# Nanobody substitutions against a MaoC-like protein

The target is a MaoC-like domain-containing protein from a Rhodospirillaceae bacterium.

Target sequence: MTNVVNDQAPFSDVIHFEDFALGDHFRYGAYEMKRDEMIAFAEQFDPEPFHLDADAAKAMGWDDLIASGPHVCSAWRRMSKDAFTAADAFVSPGWDAIRWRMPVLVGHILTVTSEVIEARPLKSRPNLGYVEFNNVIRNQHDDITTTMVTKWMIHRRSGD

Starting nanobody, numbered sequentially along its chain: EVQLVESGGGVVQPGGSLRLSCAASGFTLRGLYLYWYRQAAGIERELIASIISRGRLSYVDSVKGRFTISRDNSENTMYLQMNSLRAEDTGLYYCTAEPPLQRFRGPGEGPGYWGQGTLVTVSS

Structure prediction before any mutation:
Amino acid sequence: MTNVVNDQAPFSDVIHFEDFALGDHFRYGAYEMKRDEMIAFAEQFDPEPFHLDADAAKAMGWDDLIASGPHVCSAWRRMSKDAFTAADAFVSPGWDAIRWRMPVLVGHILTVTSEVIEARPLKSRPNLGYVEFNNVIRNQHDDITTTMVTKWMIHRRSGD
Amino acid sequence: EVQLVESGGGVVQPGGSLRLSCAASGFTLRGLYLYWYRQAAGIERELIASIISRGRLSYVDSVKGRFTISRDNSENTMYLQMNSLRAEDTGLYYCTAEPPLQRFRGPGEGPGYWGQGTLVTVSS
């Protein structure tokens, strides 16, 4: 087994727009998809039988209960918030190109790889920059479950 | 100079217990996300347990209730307590540690620190 080391240190200070460059890659997670949380989400937001009842999911050919698609996106958001907790973020203008590529089952443990695909200052808001990410969400078997594009407006360093 | 060293593997009968250790040298485990993987013969390595943000623990279903991951920052060591072992738990067990957020330039897998593995054999 060869040890593989990322020699870039984690961010040591508040994260600002200038800390992102086109082509930067990030990895974060993990997040376990738990049965109780999946059912609670579906009861409130997505009450399909195969998100509420494992037997219904099995009748459709899946091995167990499957997560609501929006719940997987919410899990992504939790993972990204925990990973970038030091970021001086303003708001997100949206998510694009969401693709649910395979079912996420109870017990799947999700991780994310994100690539910066756009990074630019905002002309109309000179204290803000715009960063756009391509995100790939994988389970513990390294299967791609979900891809999505996410967008941030993040504060620039003062007077830098 | 950066090392993770797994230990505590061995031969055990079904229903038995083992405690795996993963000692870090050349860096501190404090503040890192911690993981145990296992690899059975002919199968890809799979994540089985993790400690991430705010001490949150995650386990795959096949080990829930039987395995416990933990960390001792003063000894710079993480552990996997394995109880009620089954034949299907046989495999090479690896620990790894990573920053909560890994950053690198260009496409590729985000690397972490890997140990050399410790073999667990569950047989009657």
């Amino acid at each position: 087994m060869t040890n593989v080391v990322n020699d870039q240190a984690p961010f040591s200070d508040v994260i600002h727009f200038e800390d992102f460059a086109l082509g930067d890659h990030f990895r974060y997670g993990a997040y376990e998809m738990k049965r109780d949380e999946m059912i609670a989400f579906a009861e409130q937001f997505d009450p399909e039988p195969f998100h509420l009842d494992a037997d219904a999911a099995k009748a459709m050919g899946w091995d167990d209960l499957i997560a609501s698609g929006p719940h997987v996106c919410s899990a992504w958001r939790r993972m990204s918030k925990d990973a970038f907790t030091a970021a001086d973020a303003f708001v997100s203008p949206g998510w694009d190109a969401i693709r649910w590529r395979m079912p996420v089952l109870v017990g799947h443990i999700l991780t994310v790889t994100s690539e910066v695909i756009e990074a630019r200052p905002l002309k109309s808001r000179p204290n803000l920059g715009y960063v756009e990410f391509n995100n790939v969400i994988r389970n513990q078997h390294d299967d791609i479950t979900t891809t999505m594009v996410t967008k941030w407006m993040i504060h620039r360093r003062s007077g830098d | 100079e950066v090392q993770l060293v797994e230990s505590g593997g061995g031969v055990v009968q079904p229903g038995g217990s083992l405690r795996l250790s993963c000692a870090a040298s050349g860096f501190t485990l404090r503040g890192l996300y911690l993981y145990w993987y296992r690899q059975a013969a002919g199968i890809e390595r799979e994540l089985i347990a993790s400690i991430i943000s705010r001490g949150r623990l995650s386990y795959v279903d096949s080990v829930k209730g039987r395995f416990t991951i933990s960390r001792d920052n003063s000894e710079n060591t993480m552990y996997l307590q394995m109880n009620s072992l089954r034949a299907e738990d046989t495999g090479l067990y690896y620990c790894t540690a990573e920053p909560p957020l890994q950053r690198f330039r260009g496409p590729g897998e985000g690397p972490g620190y890997w140990g050399q593995g410790t073999l667990v054999t569950v047989s009657s």

All structures and binding effects here are computed predictions, not measurements.

## The CDR loops and the target's strand

Problem: Binder I52, in CDR2, rests against target loop residue A30. Would you keep the I52T mutant or drop it?

Solution: Drop it; predicted binding suffers, and the starting sequence remains the working design. The mutant cannot be placed reliably on the target. Threonine is smaller and more polar than isoleucine, so it probably covers the alanine's methyl group less well.

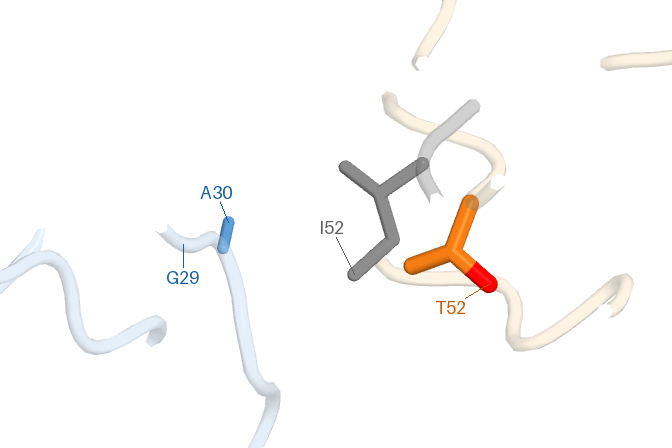
I52T near target G29 and A30, with the old side chain gray, the new one orange and target residues blue. These views use one predicted model apiece and draw its polar contacts as dashes; a bond that most other predictions lack is treated as absent in the text.

Problem: Binder G112, in CDR3, only grazes target V4 and V5. True or false: G112W is predicted to bind less tightly than the working design.

Solution: False; predicted binding is roughly equal, and glycine stays. The tryptophan lies against target R27, but binder R103 loses its salt bridge to target D24. The gain and loss may cancel.

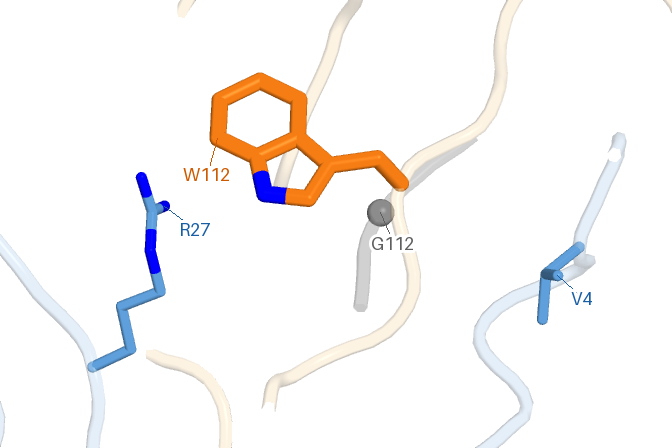
G112W with target V4 and R27.

Problem: Binder F104, in CDR3, packs against target strand residue H25, and their backbones share a hydrogen bond. Good or bad for binding: F104P?

Solution: Bad, by prediction, with no dependable bound arrangement. Proline lacks an amide hydrogen and restricts the backbone, either of which could disrupt pairing with a strand.

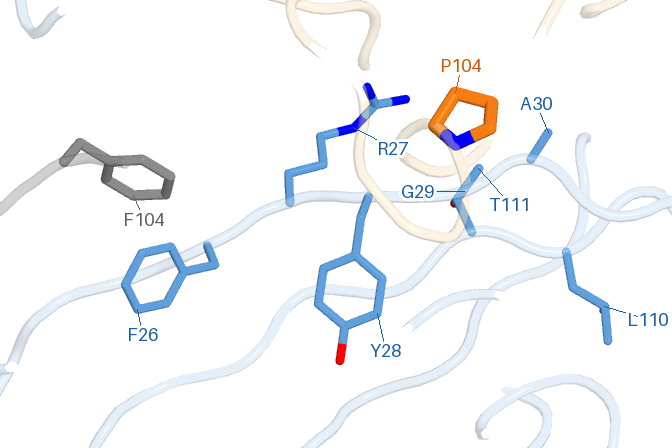
F104P laid onto the working design's pose, with target F26, R27, Y28 and their neighbors.

Problem: Binder R56, in CDR2, forms a salt bridge with target E37 while touching the like-charged target K34. Would you keep R56I or drop it?

Solution: Drop it; modelled binding weakens, and the mutant's position is uncertain. Any relief from repulsion by K34 apparently fails to make up for losing a long, charged side chain.

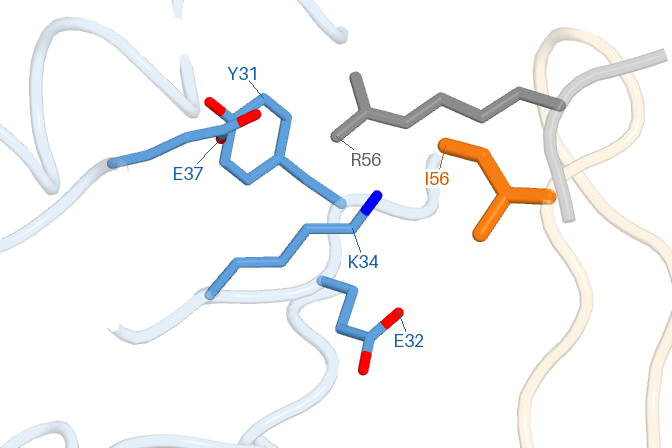
R56I with target Y31, E32, K34 and E37.

Problem: Binder R105, in CDR3, makes a salt bridge with target D24. True or false: R105T is expected to bind less tightly than the working design.

Solution: False; computed binding is about the same, so arginine stays. Threonine has no consistent target contact. The bridge may be dispensable because binder R103 also pairs with D24 in the working design.

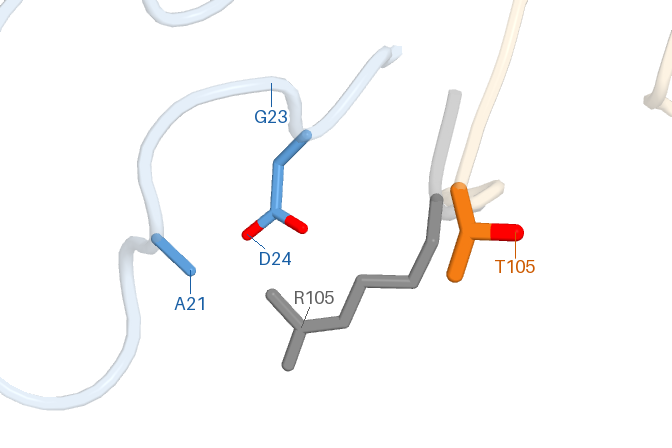
R105T with target A21, G23 and D24.

Problem: Binder Y33, in CDR1, lies against target loop residue G29. Good or bad for binding: Y33K?

Solution: Bad; predicted binding falls, and no clear placement emerges. Glycine offers mostly backbone, and a flexible, charged lysine may pay more to shed water there than it recovers in contacts.

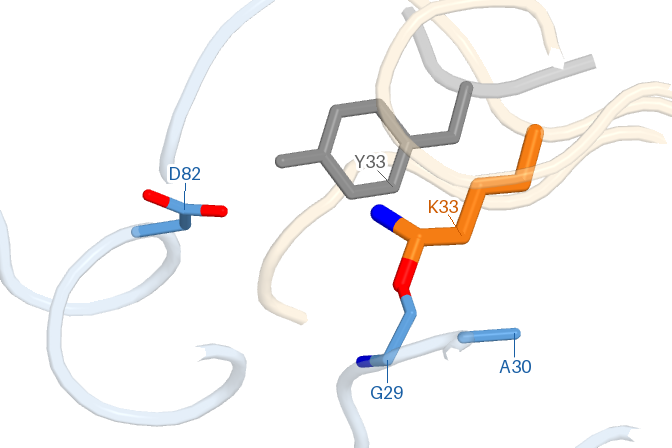
Y33K with target G29, A30 and D82.

## The hydrophobic pocket and the CDR2 contacts

Problem: Binder L101, in CDR3, nestles among target F11, F26, Y28, A83 and F84. Would you keep L101F or drop it?

Solution: Drop it; predicted binding suffers, and the complex is poorly defined. Phenylalanine suits the nonpolar character of this pocket, so the likely trouble is the size and shape of its rigid ring.

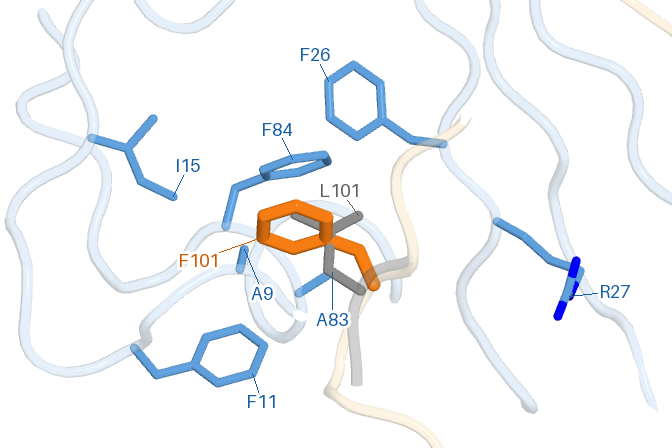
L101F with target residues including F11, F26, A83 and F84.

Problem: Binder R56 touches target K34 and pairs with target E37. True or false: R56M is predicted to bind less tightly than the working design.

Solution: True, modelled binding is weaker, again without a reliable placement. Methionine is long and unbranched, yet it loses ground as isoleucine does. This suggests that arginine's charge or polarity matters in this design.

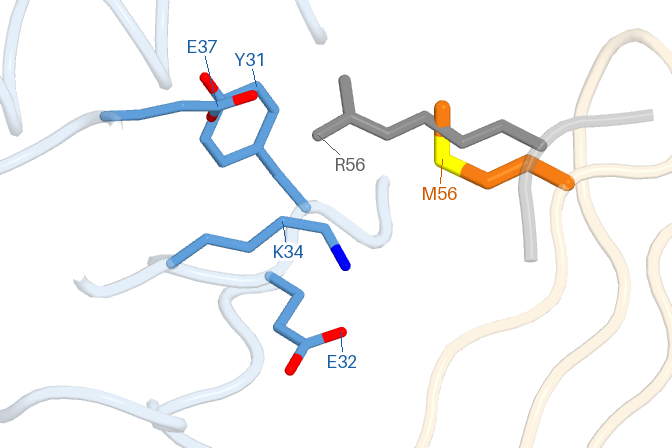
R56M with target Y31, E32, K34 and E37.

Problem: Binder R56 pairs with target E37, binder L101 fills the pocket, and binder Q102 bonds backbone to backbone with target R27. Good or bad for binding: R56I+L101I+Q102L?

Solution: Bad, as computed, and the new contacts cannot be assigned. R56I is unfavorable alone and could account for the decline, so the separate effects of the other two remain unknown.

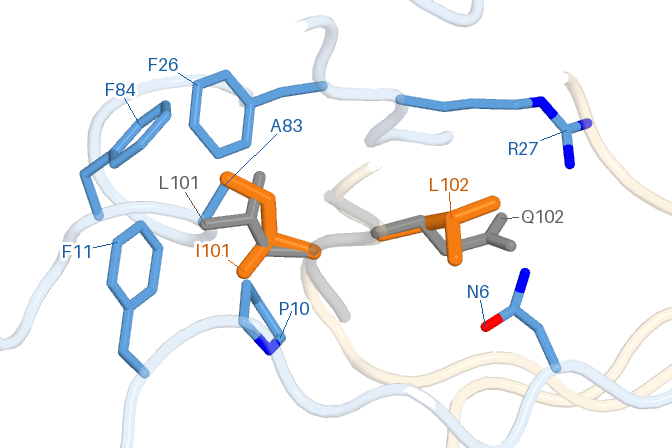
L101I and Q102L with target residues including N6, F11, F26, R27 and F84.

## The target's G29–A30 loop and the nearby helix

Problem: Binder I52 contacts target A30. Would you keep I52L or drop it?

Solution: Keep it; predicted binding improves, and this mutant becomes the working design. Leucine touches the same alanine, so the contacts alone do not explain the gain. Branching farther from the backbone may allow a more comfortable fit.

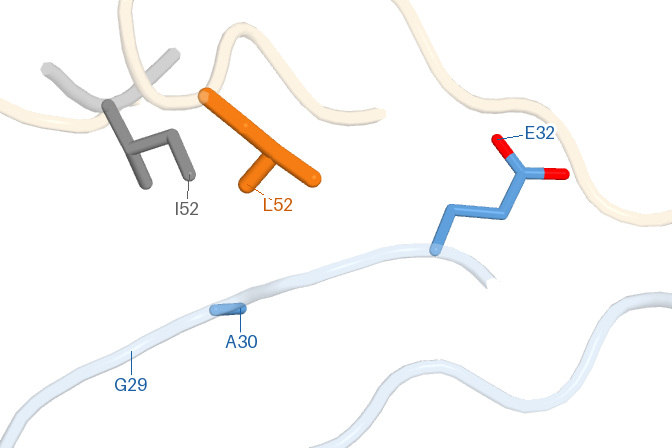
I52L with target G29, A30 and E32.

Problem: Binder Y33 and L52 cover target G29 and A30, while binder P100, in CDR3, brushes target R27, Y28, G29 and A83. True or false: Y33V+L52K+P100K is expected to bind less tightly than the working design.

Solution: True, predicted binding is far weaker, with no trustworthy bound structure. Removing a ring and adding two positive charges around this uncharged loop could spoil the fit, though no single substitution can be blamed.

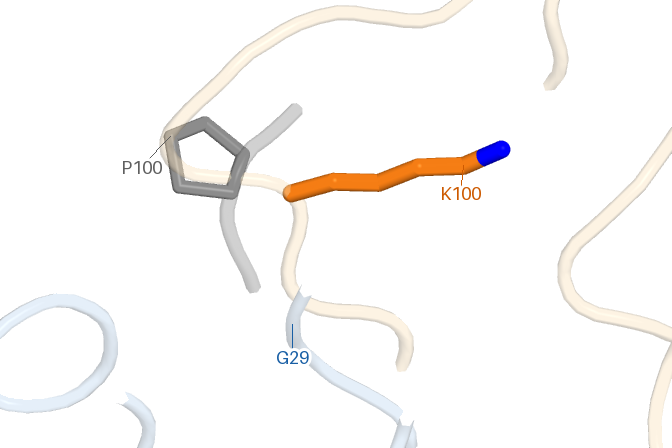
P100K with target G29.

Problem: Three binder CDR3 residues make only light contact: P99 with target N6 and Q8, P100 with target R27 to G29 and A83, and G106 with target G23 and H25. Good or bad for binding: P99T+P100L+G106S?

Solution: Very bad, by prediction, and the binder finds no convincing position. Prolines restrict a backbone and glycine permits unusual turns, so replacing all three may distort the loop that presents binder L101. Their individual roles are unresolved.

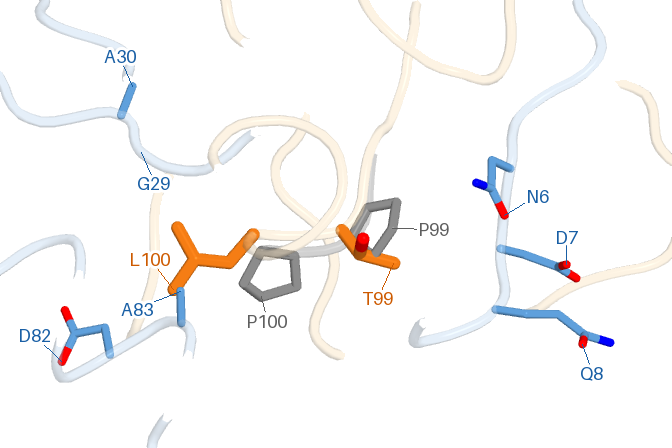
P99T and P100L laid onto the working design's pose, with target residues including N6, Q8, G29 and A83.

Problem: Binder R54, in CDR2, meets a target helix, forming a salt bridge with its D82 while pressing against its like-charged R78. Would you keep R54N or drop it?

Solution: Keep it; predicted binding improves greatly, and R54N joins the working design. Asparagine only skims D82. In the binder framework, E46 gains contact with target Q140 and H141, and L47 with target I109. Binder L52 leaves target A30, and binder R56 loses both its bridge to target E37 and its proximity to the charge of target K34. Removing repulsion from R78 plausibly lets the nanobody settle differently, in a way that needs neither salt bridge.

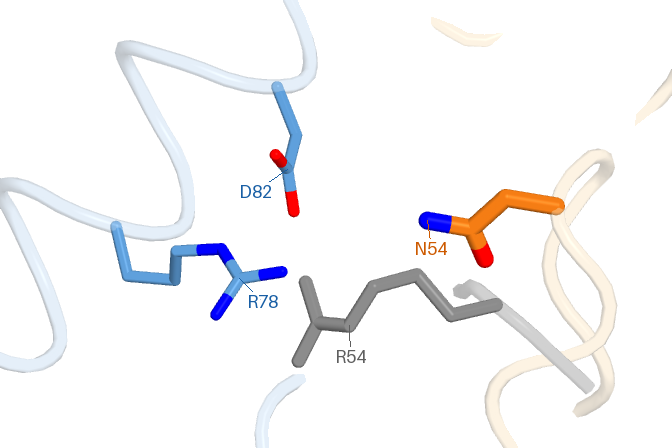
R54N with target R78 and D82.

Problem: Binder Y33 still sits against target G29. True or false: Y33N is predicted to bind less tightly than the working design.

Solution: False; it is predicted to bind more tightly and is carried forward. Asparagine hydrogen-bonds to the backbone of G29, which binder L52 now touches too. Binder L4, E6 and Q102 lose contacts with target V5, N3 and N6, respectively. A short, neutral amide may suit this backbone better than either tyrosine or lysine.

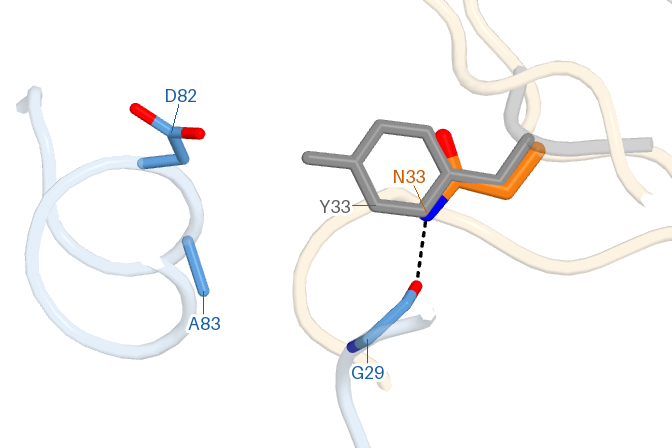
Y33N with target G29, D82 and A83.

Problem: Binder L52 now leans on target G29. Good or bad for binding: L52Y?

Solution: Bad; computed binding drops sharply, leaving the geometry uncertain. Tyrosine is probably too bulky beside this loop. Together with the threonine result, that points to a preference for a medium-sized nonpolar side chain.

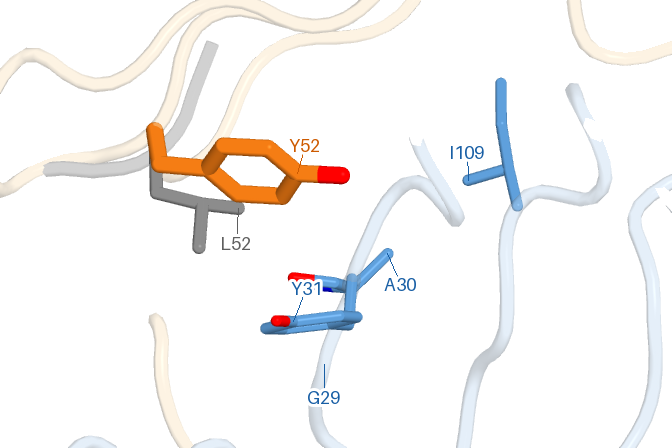
L52Y with target G29, A30, Y31 and I109.

## Around the target's strand and N-terminal tail

Problem: Binder Y35, in CDR1, hydrogen-bonds to the backbone of target G29. In CDR3, F104 pairs with the backbone of target H25 and touches H25 and F26, while binder Y113 rests on target V5. Would you keep Y35F+F104L+Y113T or drop it?

Solution: Keep it; modelled binding improves, and all three enter the working design. L104 retains the backbone bond and extends its packing to target R27. F35 only brushes target G29 and A30, as T113 does target T2 and N3.

Elsewhere, binder K64 gains packing against target E32, binder R105 a salt bridge to target D7, and binder E109 a backbone hydrogen bond to target R27. Binder N33 and L52 lose their G29 contacts, and binder G106 its bond to target H25. A better seating of CDR3 may outweigh these losses, but no substitution can be credited alone.

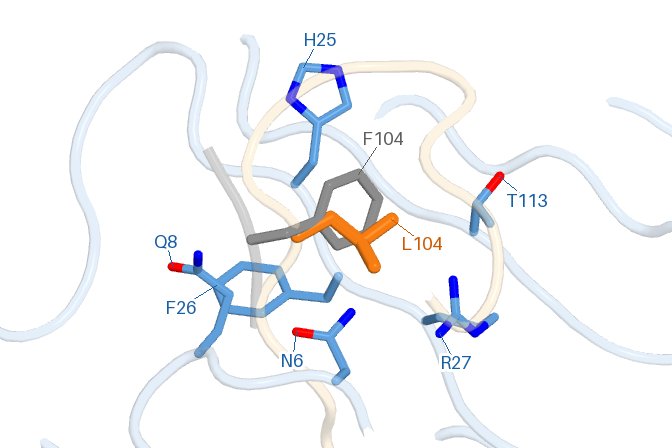
F104L with target residues including H25, F26 and R27.

Problem: Binder E109, in CDR3, hydrogen-bonds through its backbone to target R27. True or false: E109H is expected to bind less tightly than the working design.

Solution: False; predicted binding is roughly equal, so glutamate stays. Histidine touches target R138 and hydrogen-bonds to target D142, while binder R56 loses its packing against target R78. This looks like an even exchange.

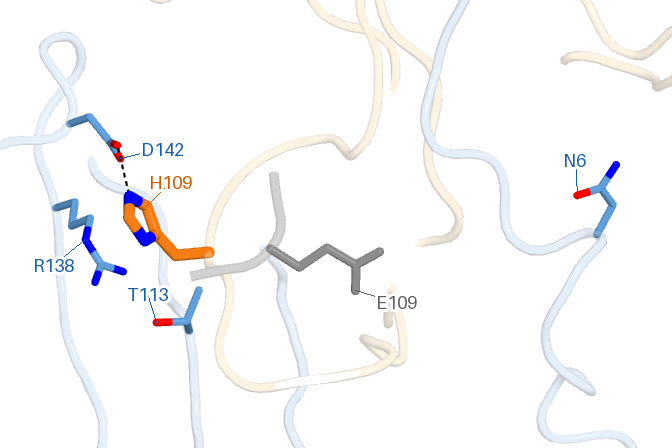
E109H with target N6, T113, R138 and D142.

## What this target wants from a binder

The best design carries Y33N+Y35F+I52L+R54N+F104L+Y113T and is predicted to bind far better than the start, with a confidently modelled interface.

Its sequence: EVQLVESGGGVVQPGGSLRLSCAASGFTLRGLNLFWYRQAAGIERELIASILSNGRLSYVDSVKGRFTISRDNSENTMYLQMNSLRAEDTGLYYCTAEPPLQRLRGPGEGPGTWGQGTLVTVSS

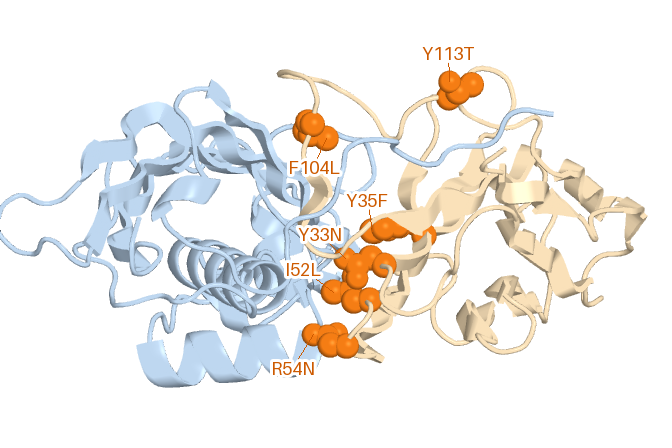
The whole final complex, with the target pale blue, the binder pale orange and side chains that differ from the start as orange spheres.

The predictions favor an interface centered on CDR3. Leucine at binder position 101 fills the pocket of target F11, F26, Y28, A83 and F84. Binder Q102 and L104 pair with the backbone of target R27 and H25, and binder E98 and R103 form salt bridges with target R27 and D24. Framework residues E46, L47 and V60 add a second patch around target I109 and Q140.

In the other binder loops, the predictions favor neutral asparagine at 54, which ends up hydrogen-bonded to target D82, asparagine at 33 and leucine at 52. Arginine is preferred over nonpolar replacements at 56, although those comparisons precede its move toward target R78.

They disfavor phenylalanine at 101, proline at 104, lysine at 33, arginine at 54, and threonine or tyrosine at 52. They also argue against replacing binder P99, P100 and G106 together, since residues that make little contact may still hold the loop in shape.